A binder for this bacterial DUF1844 domain-containing protein faced a mixed chemical problem. The site offered hydrophobic side chains, among them leucines, isoleucines and a phenylalanine, but acidic and other polar groups lay around and between them. Covering such a surface means shielding the oily parts from water without stranding the polar ones.

Target sequence: MTNDKEKEQVEEAYQGASKDALRSIDFPTFILSLASSAQIHLGIVPNPSTGKKEKNNDLARQTIDVISLLEEKTKGNLNKDEEKFLSEILYNLRMIFVEATKSSS

The starting design was a 73-residue helical minibinder: DEFSENTAFALFLKILRFILRTKLKKAKNPEEKKEVADKFLEEVEKIAKAYGLDEDEFRQYFQAMVDDVLNEQ

Co-folded model of the target and the binder:
């Protein structure tokens, strides 16, 4: 059962809870978190939880593919600067992936 | 390897510059721009601390980035 009033009440409660301005996130900051995760999985950046460089090429590939999916699903909903930003990030992450995985294939 | 590490760092800087530019563009007045810049530098210092990097060197570098982006406005 779908109730539009119930959906509206949930949305209002969520918006009230998320009005903490110190916790807000924007699109490029979200992309930074994904790009960082990909680089951690490639063993380029130490995992901040362990302090160690640990390589998982499958997770790195998966994280880059998540960014690709975001590019696809946001098509027509980004301004020109955001489109260039995302395209450039994907190009660079893929290039880093290929280079970082070259010796392990 | 050195290529991957250098490329990753350059990408990190590019993303941070884009974030800074985006947030400063939304700021309505000089006081909000100062708040954005202060918070940005605070976050950069946290990153330096988390990775055991020279906090003063990082702050000086990103202060210059803030100045550059403010001049773009």
């Amino acid at each position: 059962m779908t109730n539009d009033k119930e959906k509206e009440q949930v949305e209002e409660a969520y918006q009230g809870a998320s009005k903490d301005a110190l916790r807000s996130i924007d699109f490029p900051t979200f992309i930074l978190s994904l790009a960082s995760s990909a680089q951690i999985h490639l063993g380029i950046v130490p995992n901040p939880s362990t302090g160690k460089k640990e390589k998982n090429n499958d997770l790195a590939r998966q994280t880059i593919d998540v960014i690709s999916l975001l590019e696809e699903k946001t098509k027509g909903n980004l301004n020109k600067d955001e489109e260039k930003f995302l395209s450039e990030i994907l190009y660079n992450l893929r290039m880093i992936f290929v280079e970082a995985t070259k010796s392990s294939s | 390897d050195e290529f991957s590490e250098n490329t990753a760092f350059a990408l990190f800087l590019k993303i941070l510059r884009f974030i800074l530019r985006t947030k400063l563009k939304k700021a309505k007045n000089p006081e909000e721009k100062k708040e954005v810049a202060d918070k940005f530098l605070e976050e950069v210092e946290k990153i330096a601390k988390a990775y055991g990097l020279d906090e003063d060197e990082f702050r000086q570098y990103f202060q210059a980035m803030v100045d550059d982006v403010l001049n773009e406005q």

Its first helix made most of the contacts. Binder L11, F12, I15, F18 and I19 lay against a patch that included target P28, L32, F85, I89 and L93, while binder Y51 reached from the second helix to target V45 and P46. All structures and binding outcomes here were computed, and none was tested by experiment. Each candidate was made from, and compared with, the best design so far, called the baseline. Mutations always refer to the binder, and because they came in groups, their individual roles could only be inferred.

## Candidate 1

S4L+A8S+I15M raised predicted affinity sharply. Near the start of the first helix, serine 4 had touched only target I44, whereas leucine also reached I96, E99 and A100. Binder S8 formed a hydrogen bond to target Q39, which alanine could merely rest against. Flexible M15 kept the isoleucine's contacts with target L32, F85 and I89 and added A35. Broader hydrophobic coverage and a polar partner for the glutamine plausibly both helped. All three mutations entered the baseline.

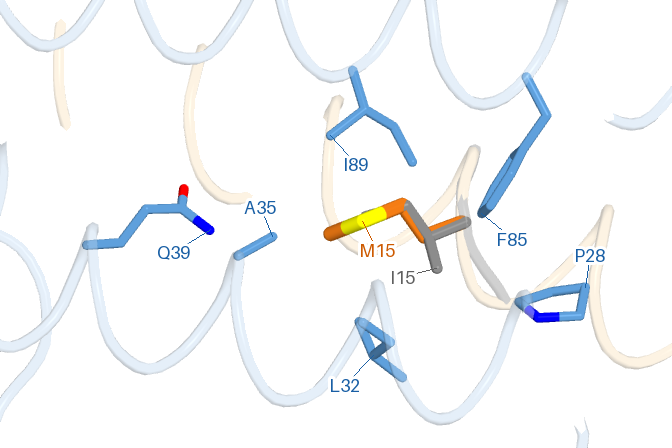
I15M is shown with target L32, A35, F85 and I89, with the old side chain in gray, the new one in orange and target residues in blue. These views use one predicted model apiece and draw its polar contacts as dashes; the description keeps to bonds found in a majority of the models.

## Candidate 2

The predicted effect of K23R+I47Y+Y61T was positive. Arginine, with its broad array of hydrogen-bond donors, preserved the lysine's salt bridge to target D26 and also bonded to T29. On the second helix, Y47 reached target L32, where isoleucine had made no lasting contact. Position 61 stayed off the interface. Although binder Y51 lost its hold on target P46 and P48, this candidate became the baseline.

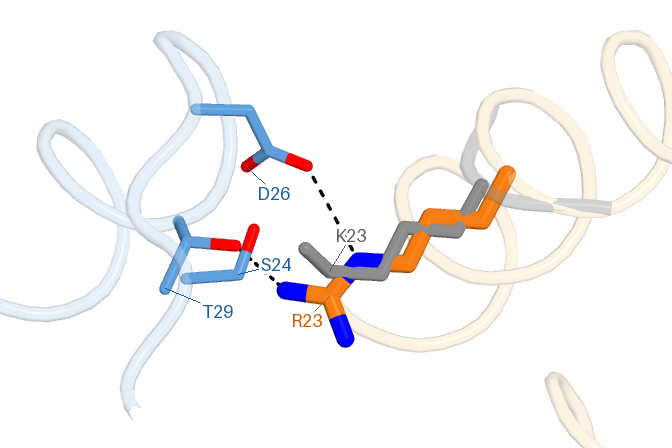
K23R is shown beside target S24, D26 and T29.

## Candidate 3

F3E+L4W+Y47F was predicted to bind much more weakly. Glutamate gave up binder F3's contact with target M95, and the bulky W4 kept target I44 and E99 but missed I96 and A100. Binder F47, lacking the tyrosine hydroxyl, no longer met target L32. Contact shrank at all three positions, and the baseline stood.

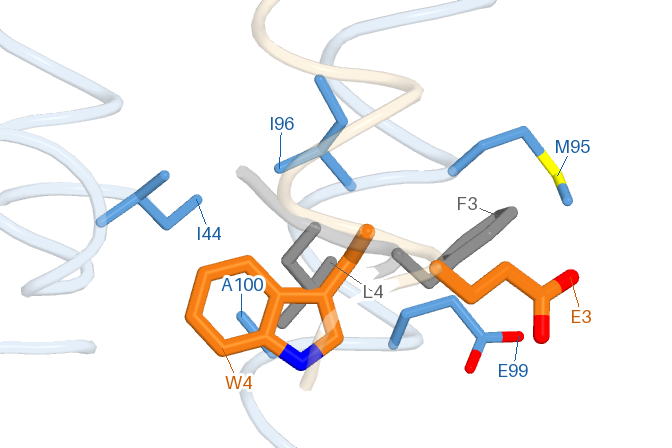
L4W and F3E are shown near target I44, M95, I96, E99 and A100.

## Candidate 4

With E5F+F12H+F18I, predicted affinity fell. Binder F5 traded a salt bridge to target K53 for a glancing touch on I44. Binder H12 hydrogen-bonded to target S36 but left L32, and the smaller I18 held target P28 and F85 without reaching D81 or E82. The new bond apparently did not repay the loss of two phenylalanines from the central patch, and nothing was kept.

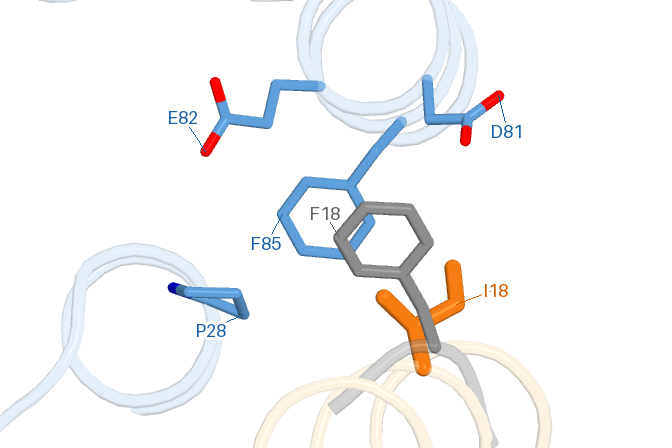
F18I is shown among target P28, D81, E82 and F85.

## Candidate 5

F3L+L4Q+K25F had a strongly negative predicted effect and was set aside. No reliable bound arrangement emerged, so the new contacts could not be read. In the baseline, binder F3 had rested on target M95, L4 had occupied the patch around target I44 and I96, and K25 had paired with target D81. A polar group at position 4 and the missing charge at 25 were possible causes.

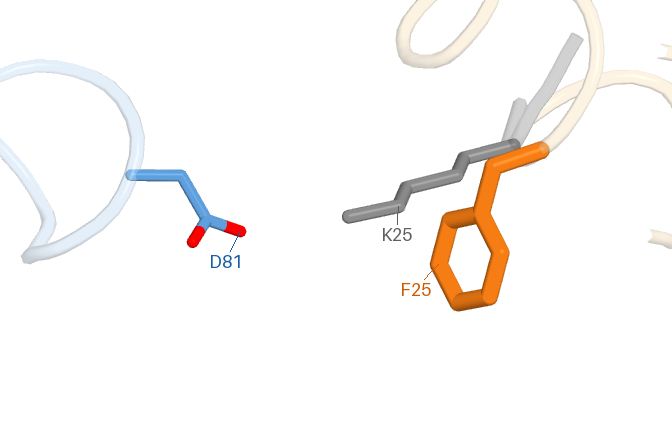
K25F is shown near target D81, with the variant laid onto the earlier design's pose.

## Candidate 6

T22Q+Q60A was expected to enhance affinity. The longer Q22 brushed target P28 and E82, with which threonine had no stable contact, while position 60 remained away from the target. Elsewhere, binder Y51 gained a hydrogen bond to target Q39, and binder K25 lost its salt bridge to target D81. These modest shifts did not clearly explain the gain. Both mutations were carried forward.

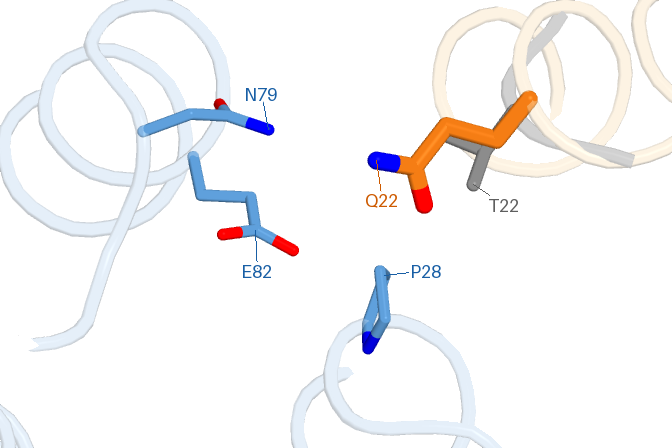
T22Q is shown beside target P28, N79 and E82.

## Candidate 7

F12L+F18M+Q22N+E43D was predicted to bind more weakly. Binder L12 only grazed target L32, and M18 retained target D81 and F85 but not P28 or E82. The shortened N22 and D43 lost faint contacts with target E82 and T29, respectively, and binder Y51's bond to target Q39 disappeared. Smaller side chains seemed to cover the site less well, so the baseline was unchanged.

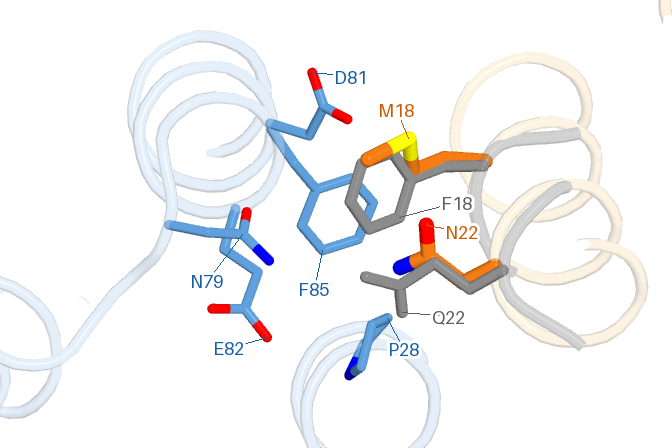
F18M and Q22N are shown with target P28, N79, D81, E82 and F85.

## Candidate 8

Predicted affinity dropped steeply with L4N+Q22R+Y47H. Small, polar N4 touched only target I44, abandoning I96, E99 and A100. Binder H47 lost the contact that the tyrosine had by then made with target S36, and binder Y51 lost its bond to target Q39. Binder R22 did form a salt bridge with target E82, but an exposed ion pair competes with water and may be worth little. The candidate was discarded.

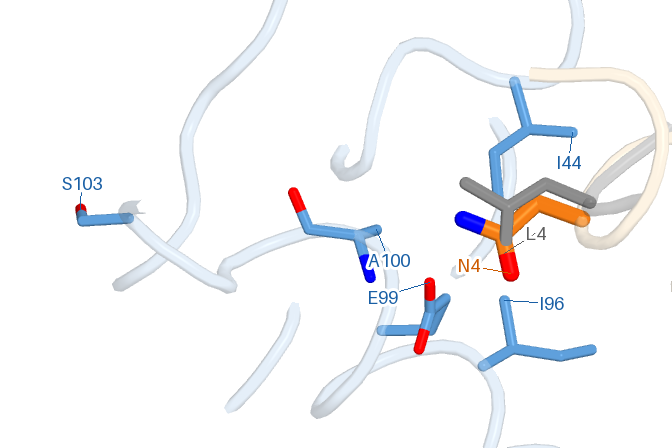
L4N is shown near target I44, I96, E99 and A100.

## Candidate 9

For F12W+I19D+Q22K+Y51I, the predicted effect was negative. Binder D19 hydrogen-bonded to target T29, but it gave up the isoleucine's contacts with P28 and L32 and brought a like charge close to target D26. Binder R23 lost both of its polar links, perhaps as a consequence. Binder W12 met target L32 and S36 only lightly, and I51 could not hydrogen-bond to target Q39. Despite a salt bridge from binder K22 to target E82, the baseline stayed.

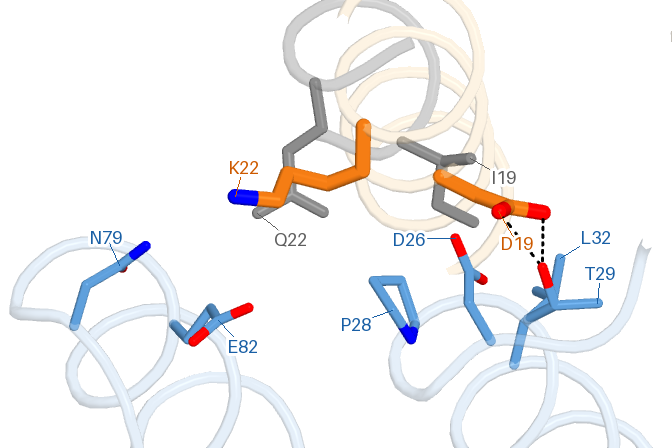
I19D and Q22K are shown with target D26, P28, T29, L32 and E82.

## Candidate 10

E5L+T7K+E43Q+A50G was predicted to bind more tightly. Binder L5 exchanged the salt bridge to target K53 for hydrophobic contact with I44. Binder K7 lay against target I96, as threonine had, while Q43 and G50 kept their predecessors' light contacts. Binder S8 settled against target Q39, though L4 slipped off target I96. Better burial of target I44 may have helped, as may removing two acids opposite an acid-rich site. All four mutations joined the baseline.

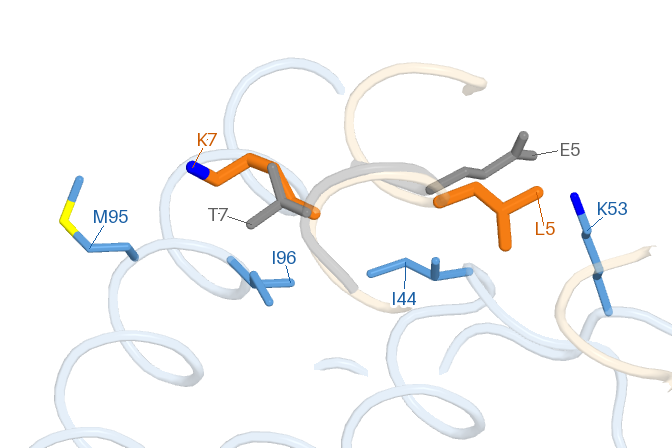
T7K and E5L are shown beside target I44, K53, M95 and I96.

## Candidate 11

L4R+K39P+Y51F was expected to reduce affinity greatly. Binder R4 kept the leucine's partners and added a hydrogen bond to the backbone of target E99, but put a charge beside hydrophobic I44. Binder F51 still touched target V45 but lacked the hydroxyl that had bonded to Q39. Binder P39 lay off the interface, yet proline could have disrupted the second helix. None was retained.

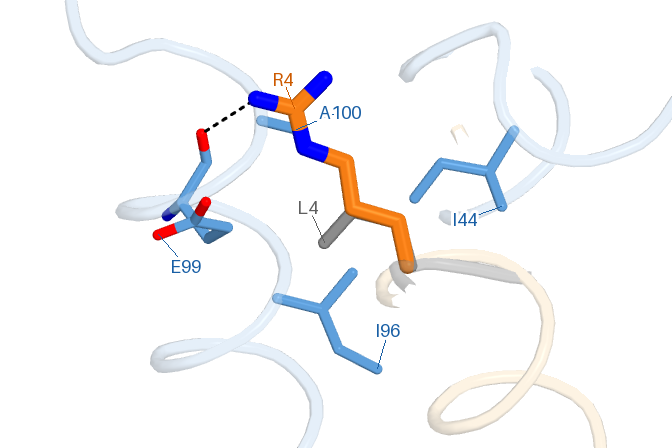
L4R is shown with target I44, I96, E99 and A100.

## Candidate 12

L4A+K7E+M15R+Q43T brought a large fall in predicted affinity, and the binder could not be placed with confidence. Binder M15 had sat among target L32, A35, F85 and I89, where burying an arginine would probably be costly. Alanine also removed most of binder L4's side chain, E7 reversed the charge beside target I96, and T43 replaced a residue that had only skimmed target T29. The baseline held.

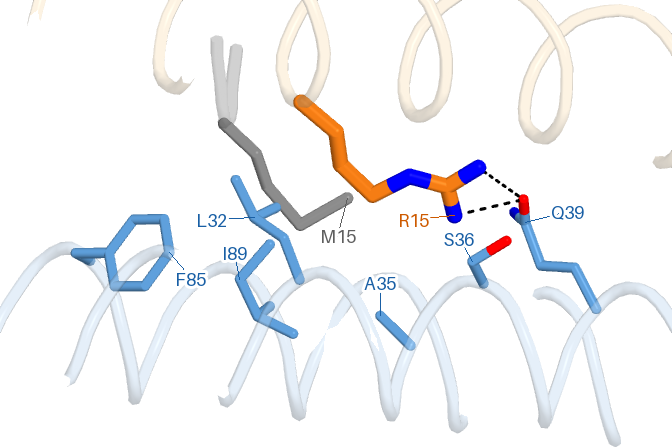
M15R is shown among target L32, A35, F85 and I89.

## Candidate 13

The combination L4I+K14L+Q22H+G50S lowered predicted affinity and was not adopted. Binder I4 reached the same target residues as leucine. Binder L14 lost a faint contact with target N92, H22 shifted from target N79 and E82 toward D26, and S50 leaned on target V45. Binder S8 no longer rested against target Q39. These small differences offered no clear explanation.

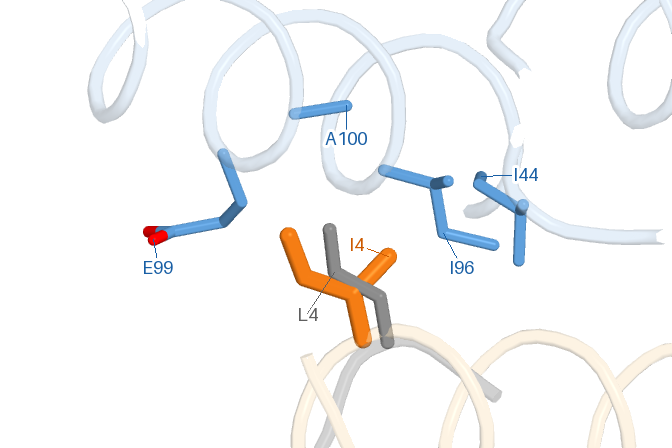
L4I is shown beside target I44, I96, E99 and A100.

## Candidate 14

L5I+S8F+M15W was predicted to bind far more weakly. Binder I5 loosened the contact with target I44, but the aromatics extended their reach: F8 added target V45, and W15 added target Q39 and L93. Meanwhile binder L11 lost target I89 and L93, and binder I19 lost target T29. The large rings may have displaced the helix, a reminder that more contact need not mean a better fit. The candidate was dropped.

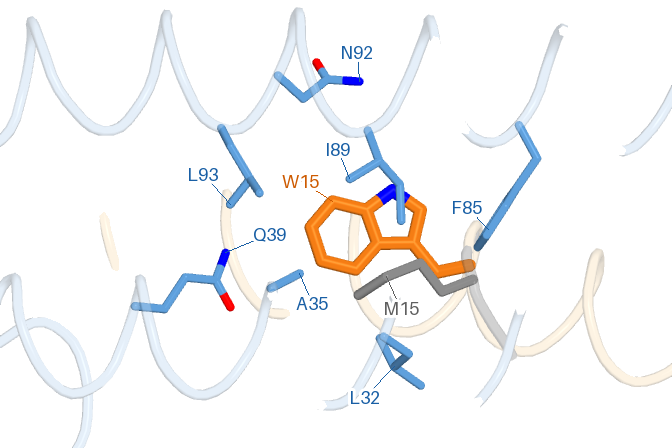
M15W is shown with target L32, A35, Q39, F85, I89 and L93.

## Candidate 15

With F3L+R23K+Y51N, the predicted effect was strongly negative. Binder L3 lost the phenylalanine's contact with target E99, and K23 kept the salt bridge to target D26 but not the bond to T29. The short N51 left target Q39 and V45, only brushing P48, and binder Y47 came away from target S36. The second helix seemed to have lost much of its grip, and the baseline remained.

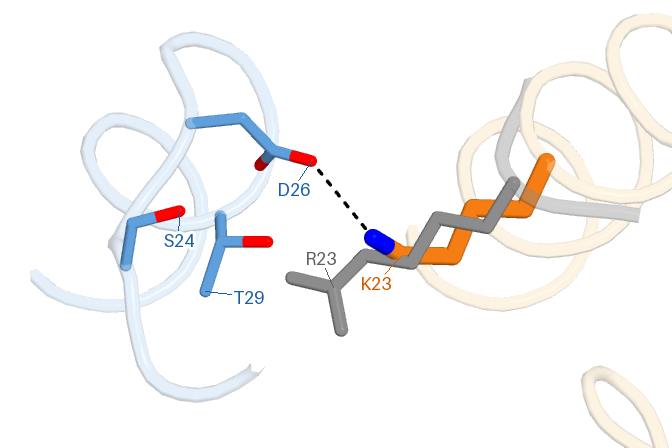
R23K is shown near target S24, D26 and T29.

## Candidate 16

Predicted affinity fell for F3L+L5V+F40Q. Binder L3 again missed target E99, the shorter V5 scarcely reached target I44, and Q40 lost a light contact with target T29. A new contact between binder L16 and target L32 apparently did not compensate, and these mutations were left behind.

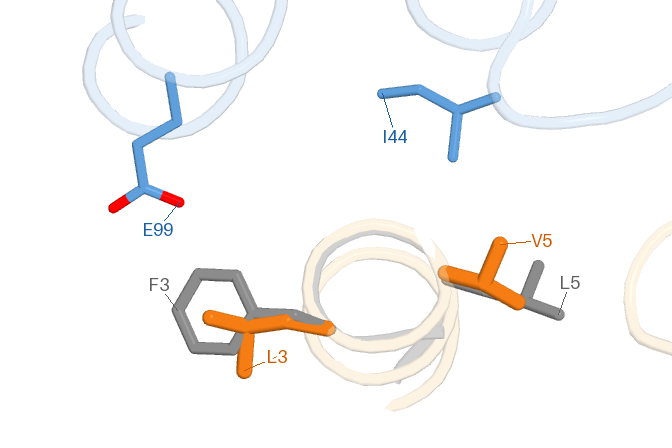
L5V and F3L are shown with target I44 and E99.

## Candidate 17

L4Y+R23L+G50V was expected to reduce affinity substantially. Binder Y4 kept the leucine's partners and bonded to the backbone of target E99, but L23 could make neither of arginine's links to target D26 and T29. Binder V50 stayed in light contact with target V45 and P46, while S8 and Y51 lost their contacts with target Q39. The missing polar interactions were a plausible cause, and the baseline was retained.

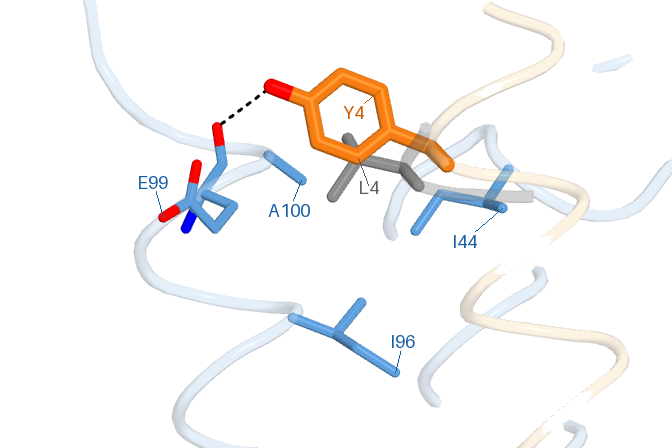
L4Y is shown among target I44, I96, E99 and A100.

## Candidate 18

F3L+F18M+I19L+Q22M was predicted to bind more weakly. Binder M18 shifted toward target K84 and E88, while M22 took over the phenylalanine's partners, target P28, D81, E82 and F85. Binder L19 swapped target T29 for F85, and L3 lost target E99. Binder L11 and F12 also lost target I89 and L32, respectively, suggesting a poorer central fit. Nothing was carried forward.

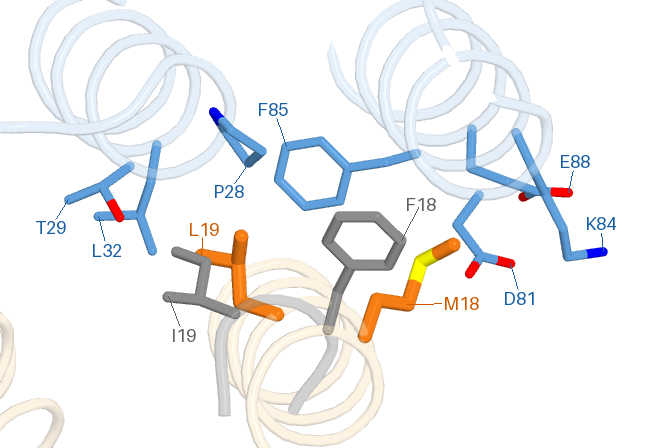
F18M and I19L are shown with target P28, T29, L32, D81, F85 and E88.

## What the target wanted

Candidate 10 was the best design overall, combining the mutations of candidates 1, 2, 6 and 10. Its interface was modelled with confidence, and its predicted affinity was far above that of the start.

Final sequence: DEFLLNKSFALFLKMLRFILRQRLKKAKNPEEKKEVADKFLEQVEKYAKGYGLDEDEFRATFQAMVDDVLNEQ

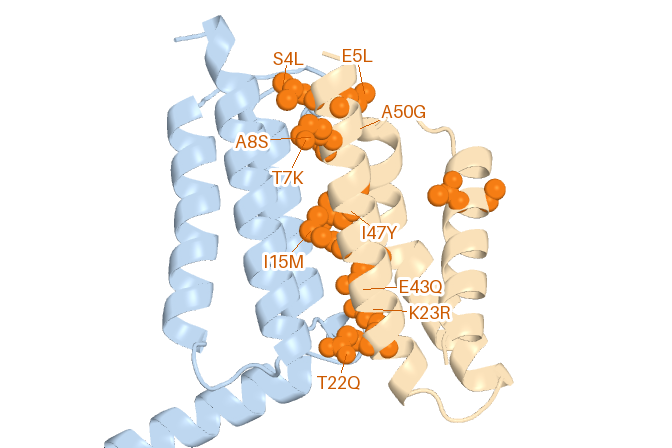
The final complex is shown with the target in pale blue, the binder in pale orange and the side chains that differ from the start as orange spheres.

The predictions favored a hydrophobic stripe along the binder's first helix. L11 covered target I89 and L93, flexible M15 fitted among target L32, A35, F85 and I89, and I19 met target P28 and L32. Phenylalanines were preferred at binder positions 12 and 18, against target L32 and F85, respectively. Near the helix's start, leucines at 4 and 5 suited target I44, with binder F3 beside target E99.

Around this stripe, the favored polar groups had specific partners: binder R23 for target D26 and T29, and a small S8 and the hydroxyl of Y51 for target Q39. Binder Y47 added contact with target S36.

The predictions argued against charge at binder positions 15 and 19, large rings at 8 and 15, and replacing L4, R23 or either tyrosine at 47 and 51, although no mutation was tested alone. Extra salt bridges and hydrogen bonds did not rescue candidates that had given up hydrophobic fit.